Editing an antibody against a Brachyspira MgtE protein

The target is a magnesium transporter MgtE N-terminal domain-containing protein from Brachyspira, possibly just one domain of it.

Target sequence: MLKELLLPEIEDLIEQNQWEDISEILSLWQEAETADLITSIKKNEDKINIFKTLPKEYSIKVFPELVSIDQEHIIESMTDDEKKRIT

Starting antibody Fv, numbered sequentially along each chain: VH: QVQLVQSGAEVKETGESLNISCKVSGNSSTGSSISWVRQMPGNGLEWMGRIYPRRNDTNYRPSFQGHVTISADKSTSTAYLQWRSLKASDTAMYYCARLQLFRNPNVGYVLIFDIWGQGTMVTVSS VL: EIVMTQSPLTLPVTPGAPASISCRSSQSLLYGNGNNYLDWYLQKPGQSPQLLIYLASNRASGVPDRFSGSGSGTDFTLKISRVEAEDVGVYYCMQTLSGIDFGQGTRLEIK

The two are predicted to dock like this:
Amino acid sequence: MLKELLLPEIEDLIEQNQWEDISEILSLWQEAETADLITSIKKNEDKINIFKTLPKEYSIKVFPELVSIDQEHIIESMTDDEKKRIT
Amino acid sequence: QVQLVQSGAEVKETGESLNISCKVSGNSSTGSSISWVRQMPGNGLEWMGRIYPRRNDTNYRPSFQGHVTISADKSTSTAYLQWRSLKASDTAMYYCARLQLFRNPNVGYVLIFDIWGQGTMVTVSS
Amino acid sequence: EIVMTQSPLTLPVTPGAPASISCRSSQSLLYGNGNNYLDWYLQKPGQSPQLLIYLASNRASGVPDRFSGSGSGTDFTLKISRVEAEDVGVYYCMQTLSGIDFGQGTRLEIK
Repeated sequence: MLKELLLPEIEDLIEQNQWEDISEILSLWQEAETADLITSIKKNEDKINIFKTLPKEYSIKVFPELVSIDQEHIIESMTDDEKKRIT
Repeated sequence: QVQLVQSGAEVKETGESLNISCKVSGNSSTGSSISWVRQMPGNGLEWMGRIYPRRNDTNYRPSFQGHVTISADKSTSTAYLQWRSLKASDTAMYYCARLQLFRNPNVGYVLIFDIWGQGTMVTVSS
Repeated sequence: EIVMTQSPLTLPVTPGAPASISCRSSQSLLYGNGNNYLDWYLQKPGQSPQLLIYLASNRASGVPDRFSGSGSGTDFTLKISRVEAEDVGVYYCMQTLSGIDFGQGTRLEIK
């Protein structure tokens, strides 16, 4: 899959704090593929940063594809207004 | 100017081991992926696998998994393709190629092979 | 693995005439982002391959505009509007949607 070839590239971009580049790459993916990538990320802080950088309309479609534990961590990082946008 | 420079041609016998190299020279990206591509005599191109040296991340085409080993030495900017025991069917031209994440403003990001090594001819006699 | 099938396998062309090379994939290469993950490479005699077209229809830098790519899903075409002697070589389609697979190649010849 395209994800397997790009995972190390994306991990380097995370290390460099290049969140907008990651968002541009991921926002062109199918939402389930982006959710699978987020599952592969080790640090919860990085998962949250990636998710919050996605375009809002795209992130609404990605959120239901995330595994439950990642959904919980992302929700815990959000304001009440941010939470309403996802539901 | 980035270049991929491969080790020289090899003439070997069945059962011998072999290690061929691909050195990245010039101002190289630290996040580049190096692939190995086989071209058997009179045949087309066949992707074997790749390594992302910075992360030591490898992927193989399933038919090559266990037959060859792809590795890299970050300190020398060199990727390797290795056989433990050569077969006559390993006779081929072997290219290394950089798989680069390229950005086009109109279409976004794409993976392309932008730089190729000159090739290493491997001849295996039975 | 996605099987990539090219036709014809050998294409003799009169200089100045157009040429057309077909590539068919066993699975759709159209991704949800609207891109087709199909590239074209040329290997000239005695040389390493070089990129011509990426994402079905985008010419790589320095590639003459007589080369064009089209198609979507499982059927793709590379066209050369007027073949020149320097265009001799083997043309490969390649997919990057799921791993990396090349077509078997089309050898362009001047007759």

All structures and binding outcomes here come from prediction rather than measurement.

What happens with VH R55N and VL Y31L together?

Result: The variant ranks lower than the starting design. VH R55 had formed salt bridges with target D12 and E15, while VL Y31 lay against target W29 and Q30. Losing the charge or the aromatic ring could matter, but the variant cannot be placed reliably, so its contacts are unknown.

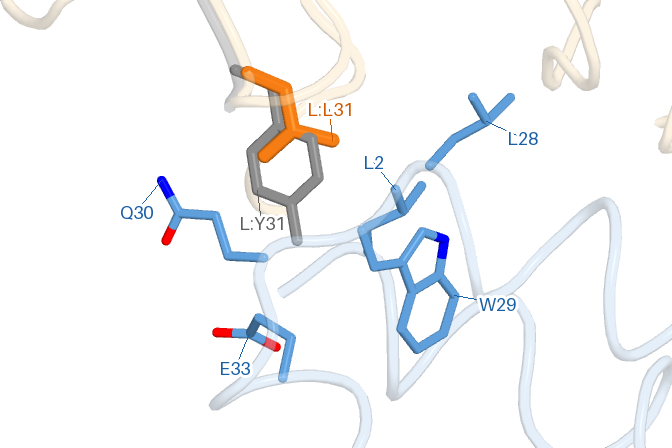
VL Y31L, overlaid on the earlier pose near target W29 and Q30, with the old side chain gray, the new one orange and target residues blue. Here and below, any dashes link polar atoms that lie close in one sampled model; the discussion ignores those that don't recur across predictions.

How about VH R55Y with VL Y31M/T96Q/I100S?

Result: Computed binding drops sharply. The same positions lose their charge and ring, and VL I100, which rested on target L5, becomes small and polar. VL T96 had only grazed target L2. With no dependable pose, no edit can be singled out.

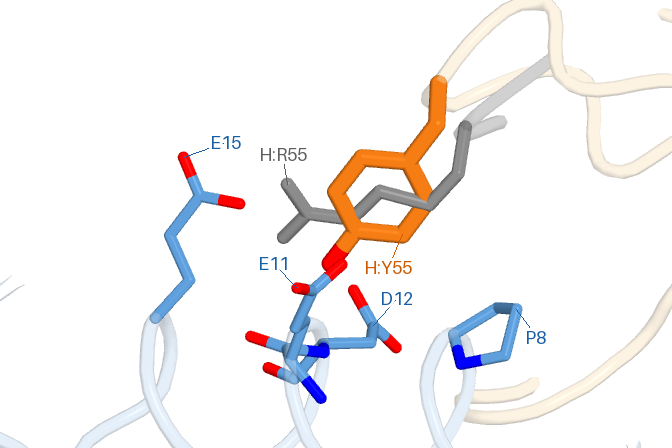
VH R55Y with target P8, E11, D12 and E15.

What does VH G108R do?

Result: It is predicted to be tolerated, with no gain. The glycine skimmed target E24 and L28. Arginine might pair with the acidic E24, but it only brushes L28, so the running best stays.

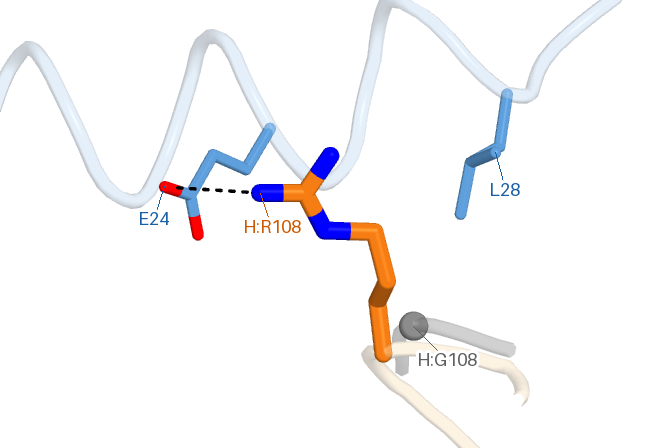
VH G108R with target E24 and L28.

And VH R55K?

Result: The ranking is about the same. Lysine keeps the salt bridge to target E15 and packs against P8, E11 and D12, but loses the bridge to D12 and the hydrogen bond to the E11 backbone. A long, positive side chain seems sufficient here. The edit is not kept.

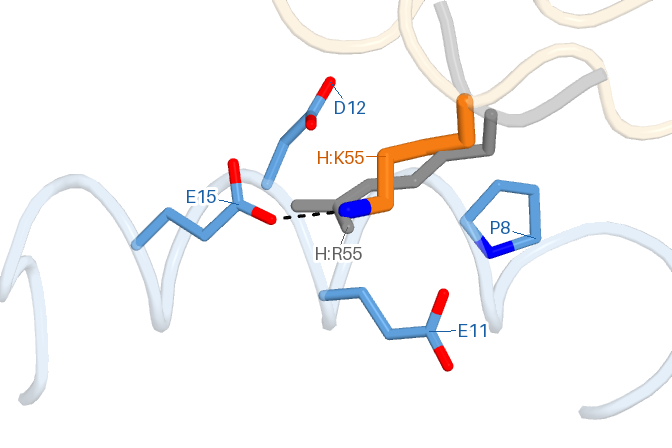
VH R55K with target P8, E11, D12 and E15.

What comes of VH L111R with VL G32F?

Result: Computed binding holds level, and neither edit is carried forward. VH R111 covers target L5 and L6 as leucine did, presumably using the hydrocarbon part of its side chain. VL F32 leans on target Q30, which glycine hardly reached.

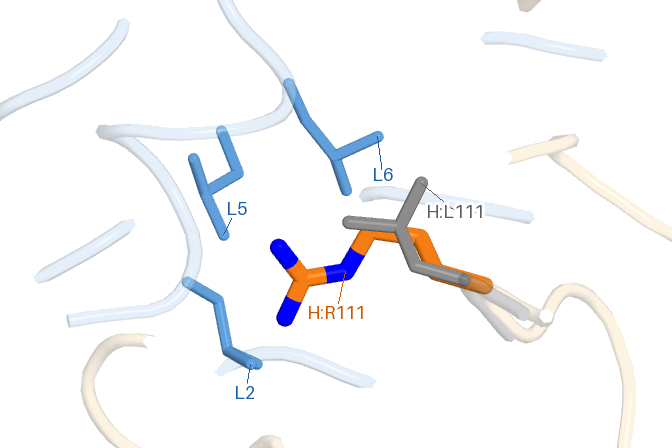
VH L111R with target L2, L5 and L6.

What about VH R54K/N56S?

Result: The pair is predicted to be neutral and is set aside. Lysine reproduces the arginine's salt bridges to target D12 and E15, as its shared charge would suggest. Neither residue at VH 56 engages the target steadily.

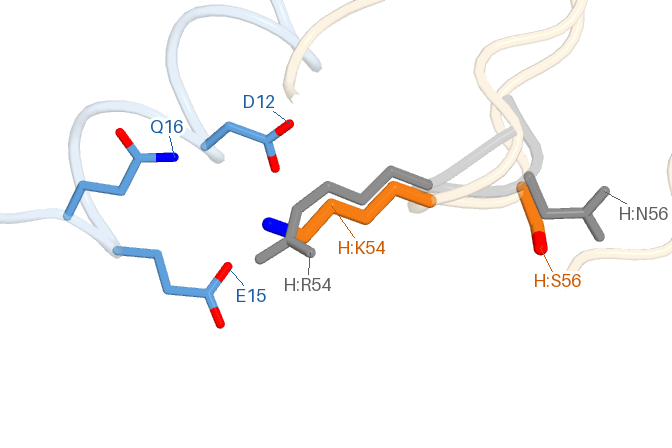
VH R54K/N56S with target D12, E15 and Q16.

How does VL N35R fare?

Result: The modelled interface improves, and this variant becomes the running best. The asparagine in CDR-L1 had no lasting contact, whereas arginine reaches target L28 and packs against it. VH L101 also picks up target I25. Reach may be what helps, since the new arginine forms no salt bridge.

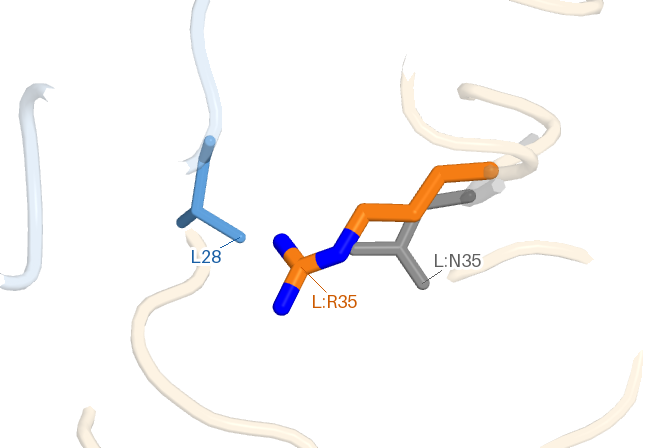
VL N35R with target L28.

What is the effect of VH Y109F?

Result: It ranks alongside the running best, which stays. Removing the hydroxyl ends a hydrogen bond to target D21, but the ring packs against D21, E24 and I25. That hydrogen bond appears dispensable.

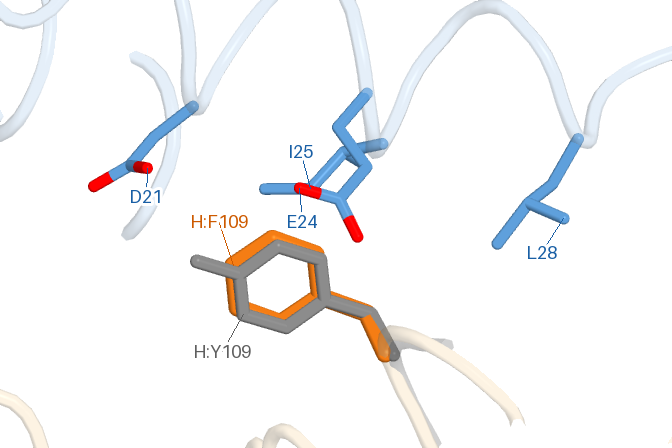
VH Y109F with target D21, E24, I25 and L28.

What if VH G31L/Y109F is combined with VL R35I/T96S?

Result: This is a predicted loss. The shorter VL I35 no longer reaches target L28, and VL S96 keeps only a faint touch on target L2, where threonine had packed. VH L31 finds no steady partner. Since VH Y109F was neutral alone, the lost VL packing is a plausible cause.

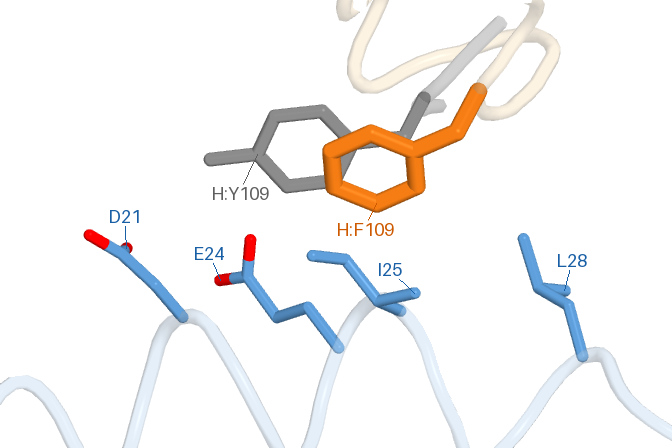
VH Y109F with target D21, E24, I25 and L28.

How does VL Y31L do by itself?

Result: The edit is predicted to be damaging. Tyrosine spanned target M1, W29 and Q30 and hydrogen-bonded to the Q30 backbone. Leucine touches W29 and E33 but cannot make that bond, and VL R35 slips off target L28. The broad ring and its hydroxyl seem to hold this end of the interface together, which may partly explain the earlier losses involving this position.

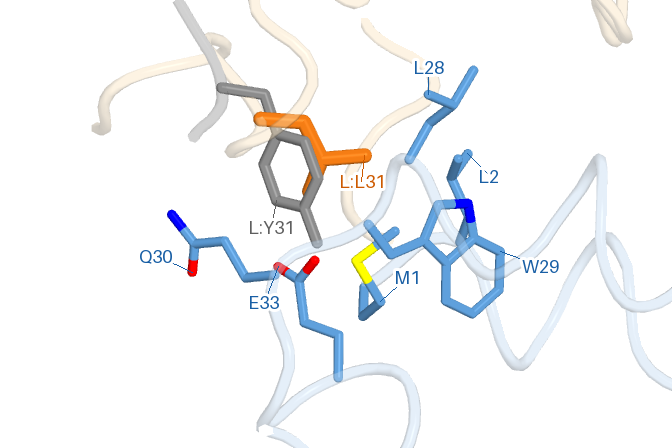
VL Y31L with target M1, L2, L28, W29, Q30 and E33.

Where does VH D57V/Y109F land?

Result: Computed binding is essentially unchanged, so the pair is not adopted. Valine sits on target P8 as aspartate did, and the phenylalanine again covers target D21, E24 and I25. VH R50 gains a salt bridge to target E9, while VH R55 loses its bond to the target E11 backbone.

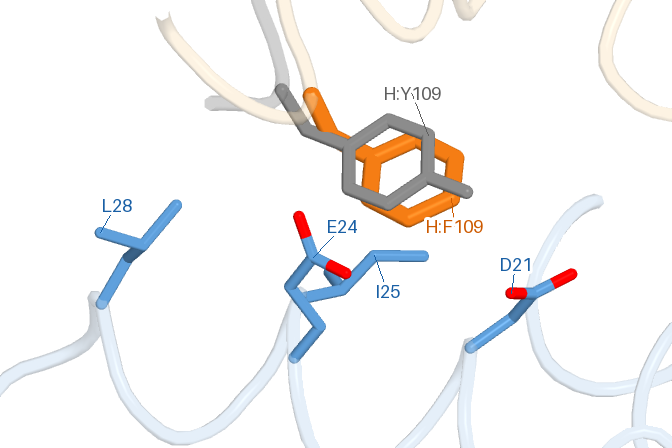
VH Y109F with target D21, E24, I25 and L28.

What does VH G31H bring?

Result: There is no predicted gain or loss, and the running best stands. Despite its size, histidine only grazes target E9, just as glycine did in this CDR-H1 position.

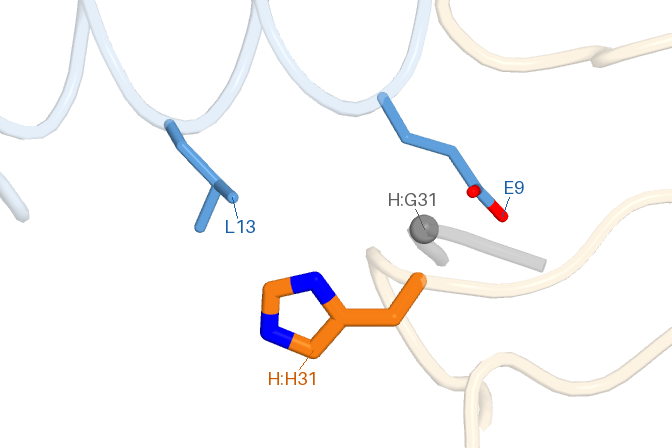
VH G31H with target E9 and L13.

What happens with VH G31I/R54K/Q100L/Y109F?

Result: The variant ranks higher and becomes the running best with all its edits. The contacts do not explain why. VH I31 and L100 have no steady target partner, VH K54 keeps the salt bridge to target D12 but not E15, and VH F109 trades its hydrogen bond to target D21 for packing. The new hydrophobic residues might steady the loops, but no edit can be credited individually.

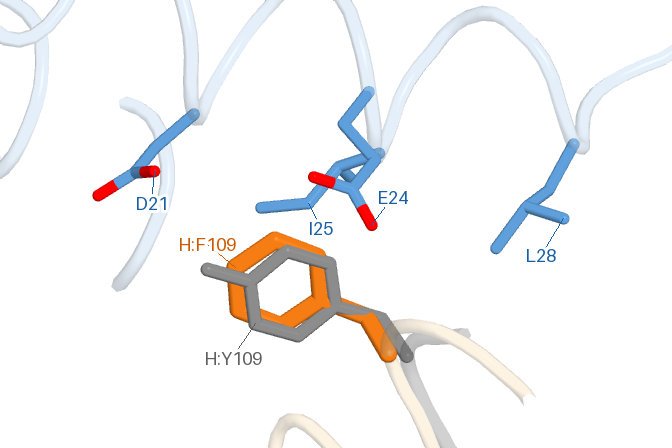
VH Y109F with target D21, E24, I25 and L28.

And VH L101H/F109Y?

Result: The modelled interface deteriorates badly, leaving no reliable pose. VH L101 in CDR-H3 had nestled against target L6 and E9, and VH F109 against target D21, E24 and I25. Tyrosine served at 109 in earlier designs, so suspicion falls on the polar histidine beside a target leucine, though it was not tried alone.

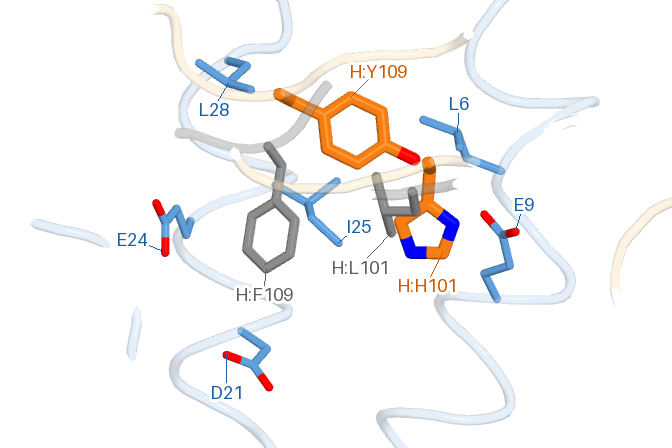
VH L101H/F109Y with target L6, E9, D21, E24, I25 and L28.

How does VL R35H/L97T turn out?

Result: The pair brings a large predicted loss. VL H35 gives up target L28. VL L97 had made a backbone-to-backbone hydrogen bond with target M1, whereas threonine merely brushes target L2. Threonine has the same backbone groups, so its branched side chain may shift the loop. Either edit, or both, could be responsible.

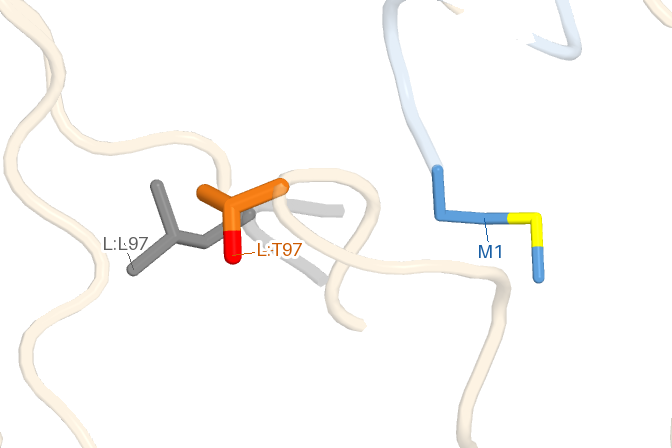
VL L97T with target M1.

What about VH D57V with VL N33G?

Result: The combination is predicted to be advantageous and becomes the running best. VH V57 keeps the contact with target P8 while removing a negative charge near an acidic helix. VL G33 gives up the asparagine's packing and hydrogen bond at target L28, but VL Y31 and Y37 gain packing on target L2. Glycine may let CDR-L1 settle differently. VH D57V brought no gain in its earlier pairing, though that does not isolate the glycine's effect.

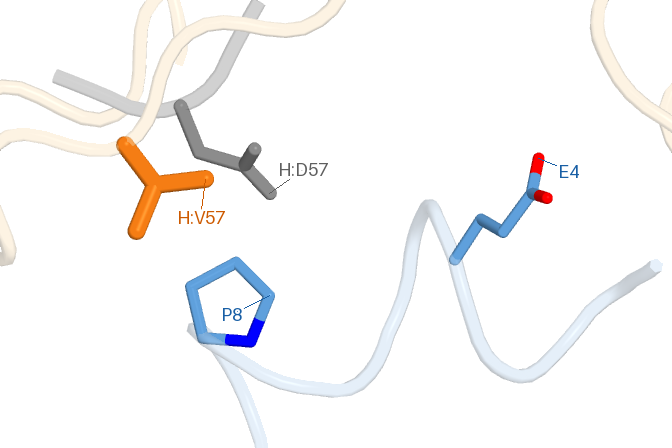
VH D57V with target E4 and P8.

What do VH I31K/F109H and VL L97M/S98W do?

Result: The variant ranks about level and is not kept. VH H109 preserves the ring's packing and hydrogen-bonds to target D21. VL M97 retains the backbone bond, now made with target L2, but loses leucine's packing there. VH K31 lets go of target L13, which isoleucine had come to touch, and VL W98 loses serine's bond to the target M1 backbone.

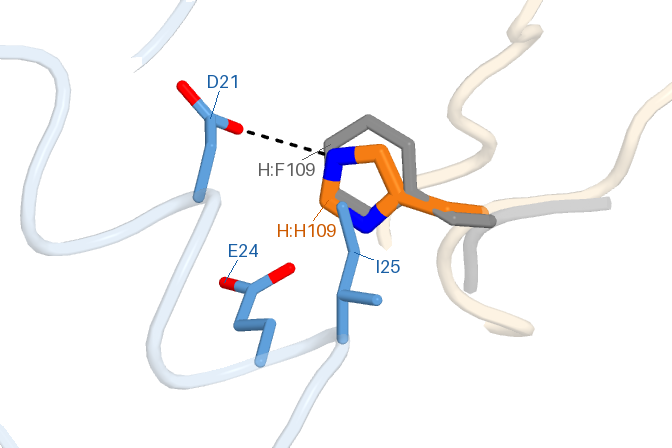
VH F109H with target D21, E24 and I25.

The best design overall carries VH G31I/R54K/D57V/Q100L/Y109F and VL N33G/N35R. It ranks far higher than the start, and its predicted interface is confident.

Final design: VH: QVQLVQSGAEVKETGESLNISCKVSGNSSTISSISWVRQMPGNGLEWMGRIYPKRNVTNYRPSFQGHVTISADKSTSTAYLQWRSLKASDTAMYYCARLLLFRNPNVGFVLIFDIWGQGTMVTVSS VL: EIVMTQSPLTLPVTPGAPASISCRSSQSLLYGGGRNYLDWYLQKPGQSPQLLIYLASNRASGVPDRFSGSGSGTDFTLKISRVEAEDVGVYYCMQTLSGIDFGQGTRLEIK

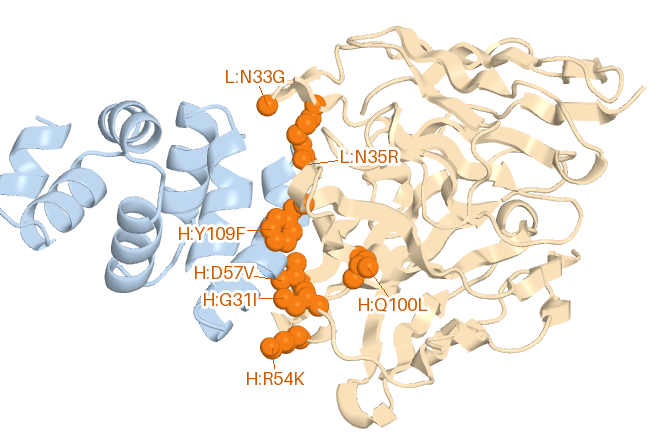
The final complex, with the target pale blue, the binder pale orange and side chains that differ from the start as orange spheres.

For this target, the predictions favor positive charge in CDR-H2 facing target D12 and E15, with arginine or lysine at VH 54 and 55. Nearby, VH Y52 hydrogen-bonds to target E9 and D12, and VH R50 to the backbone of target E4 and L5, though neither was varied. Target L5 and L6 seem to suit hydrocarbon contact, from VL I100, VH L101 and VH L111, with arginine tolerated at the last. Over target D21, E24 and I25, the predictions accept phenylalanine, tyrosine or histidine at VH 109, while VH R103 pairs with target E24.

On the VL side, they favor tyrosine at 31 against target W29 and Q30, arginine at 35 to reach target L28, and leucine or methionine at 97 to keep a backbone bond with the start of the target chain. They argue against leucine at VL 31 and, less certainly because these edits came in groups, against uncharged residues at VH 55, histidine at VH 101, shorter side chains at VL 35 and threonine at VL 97.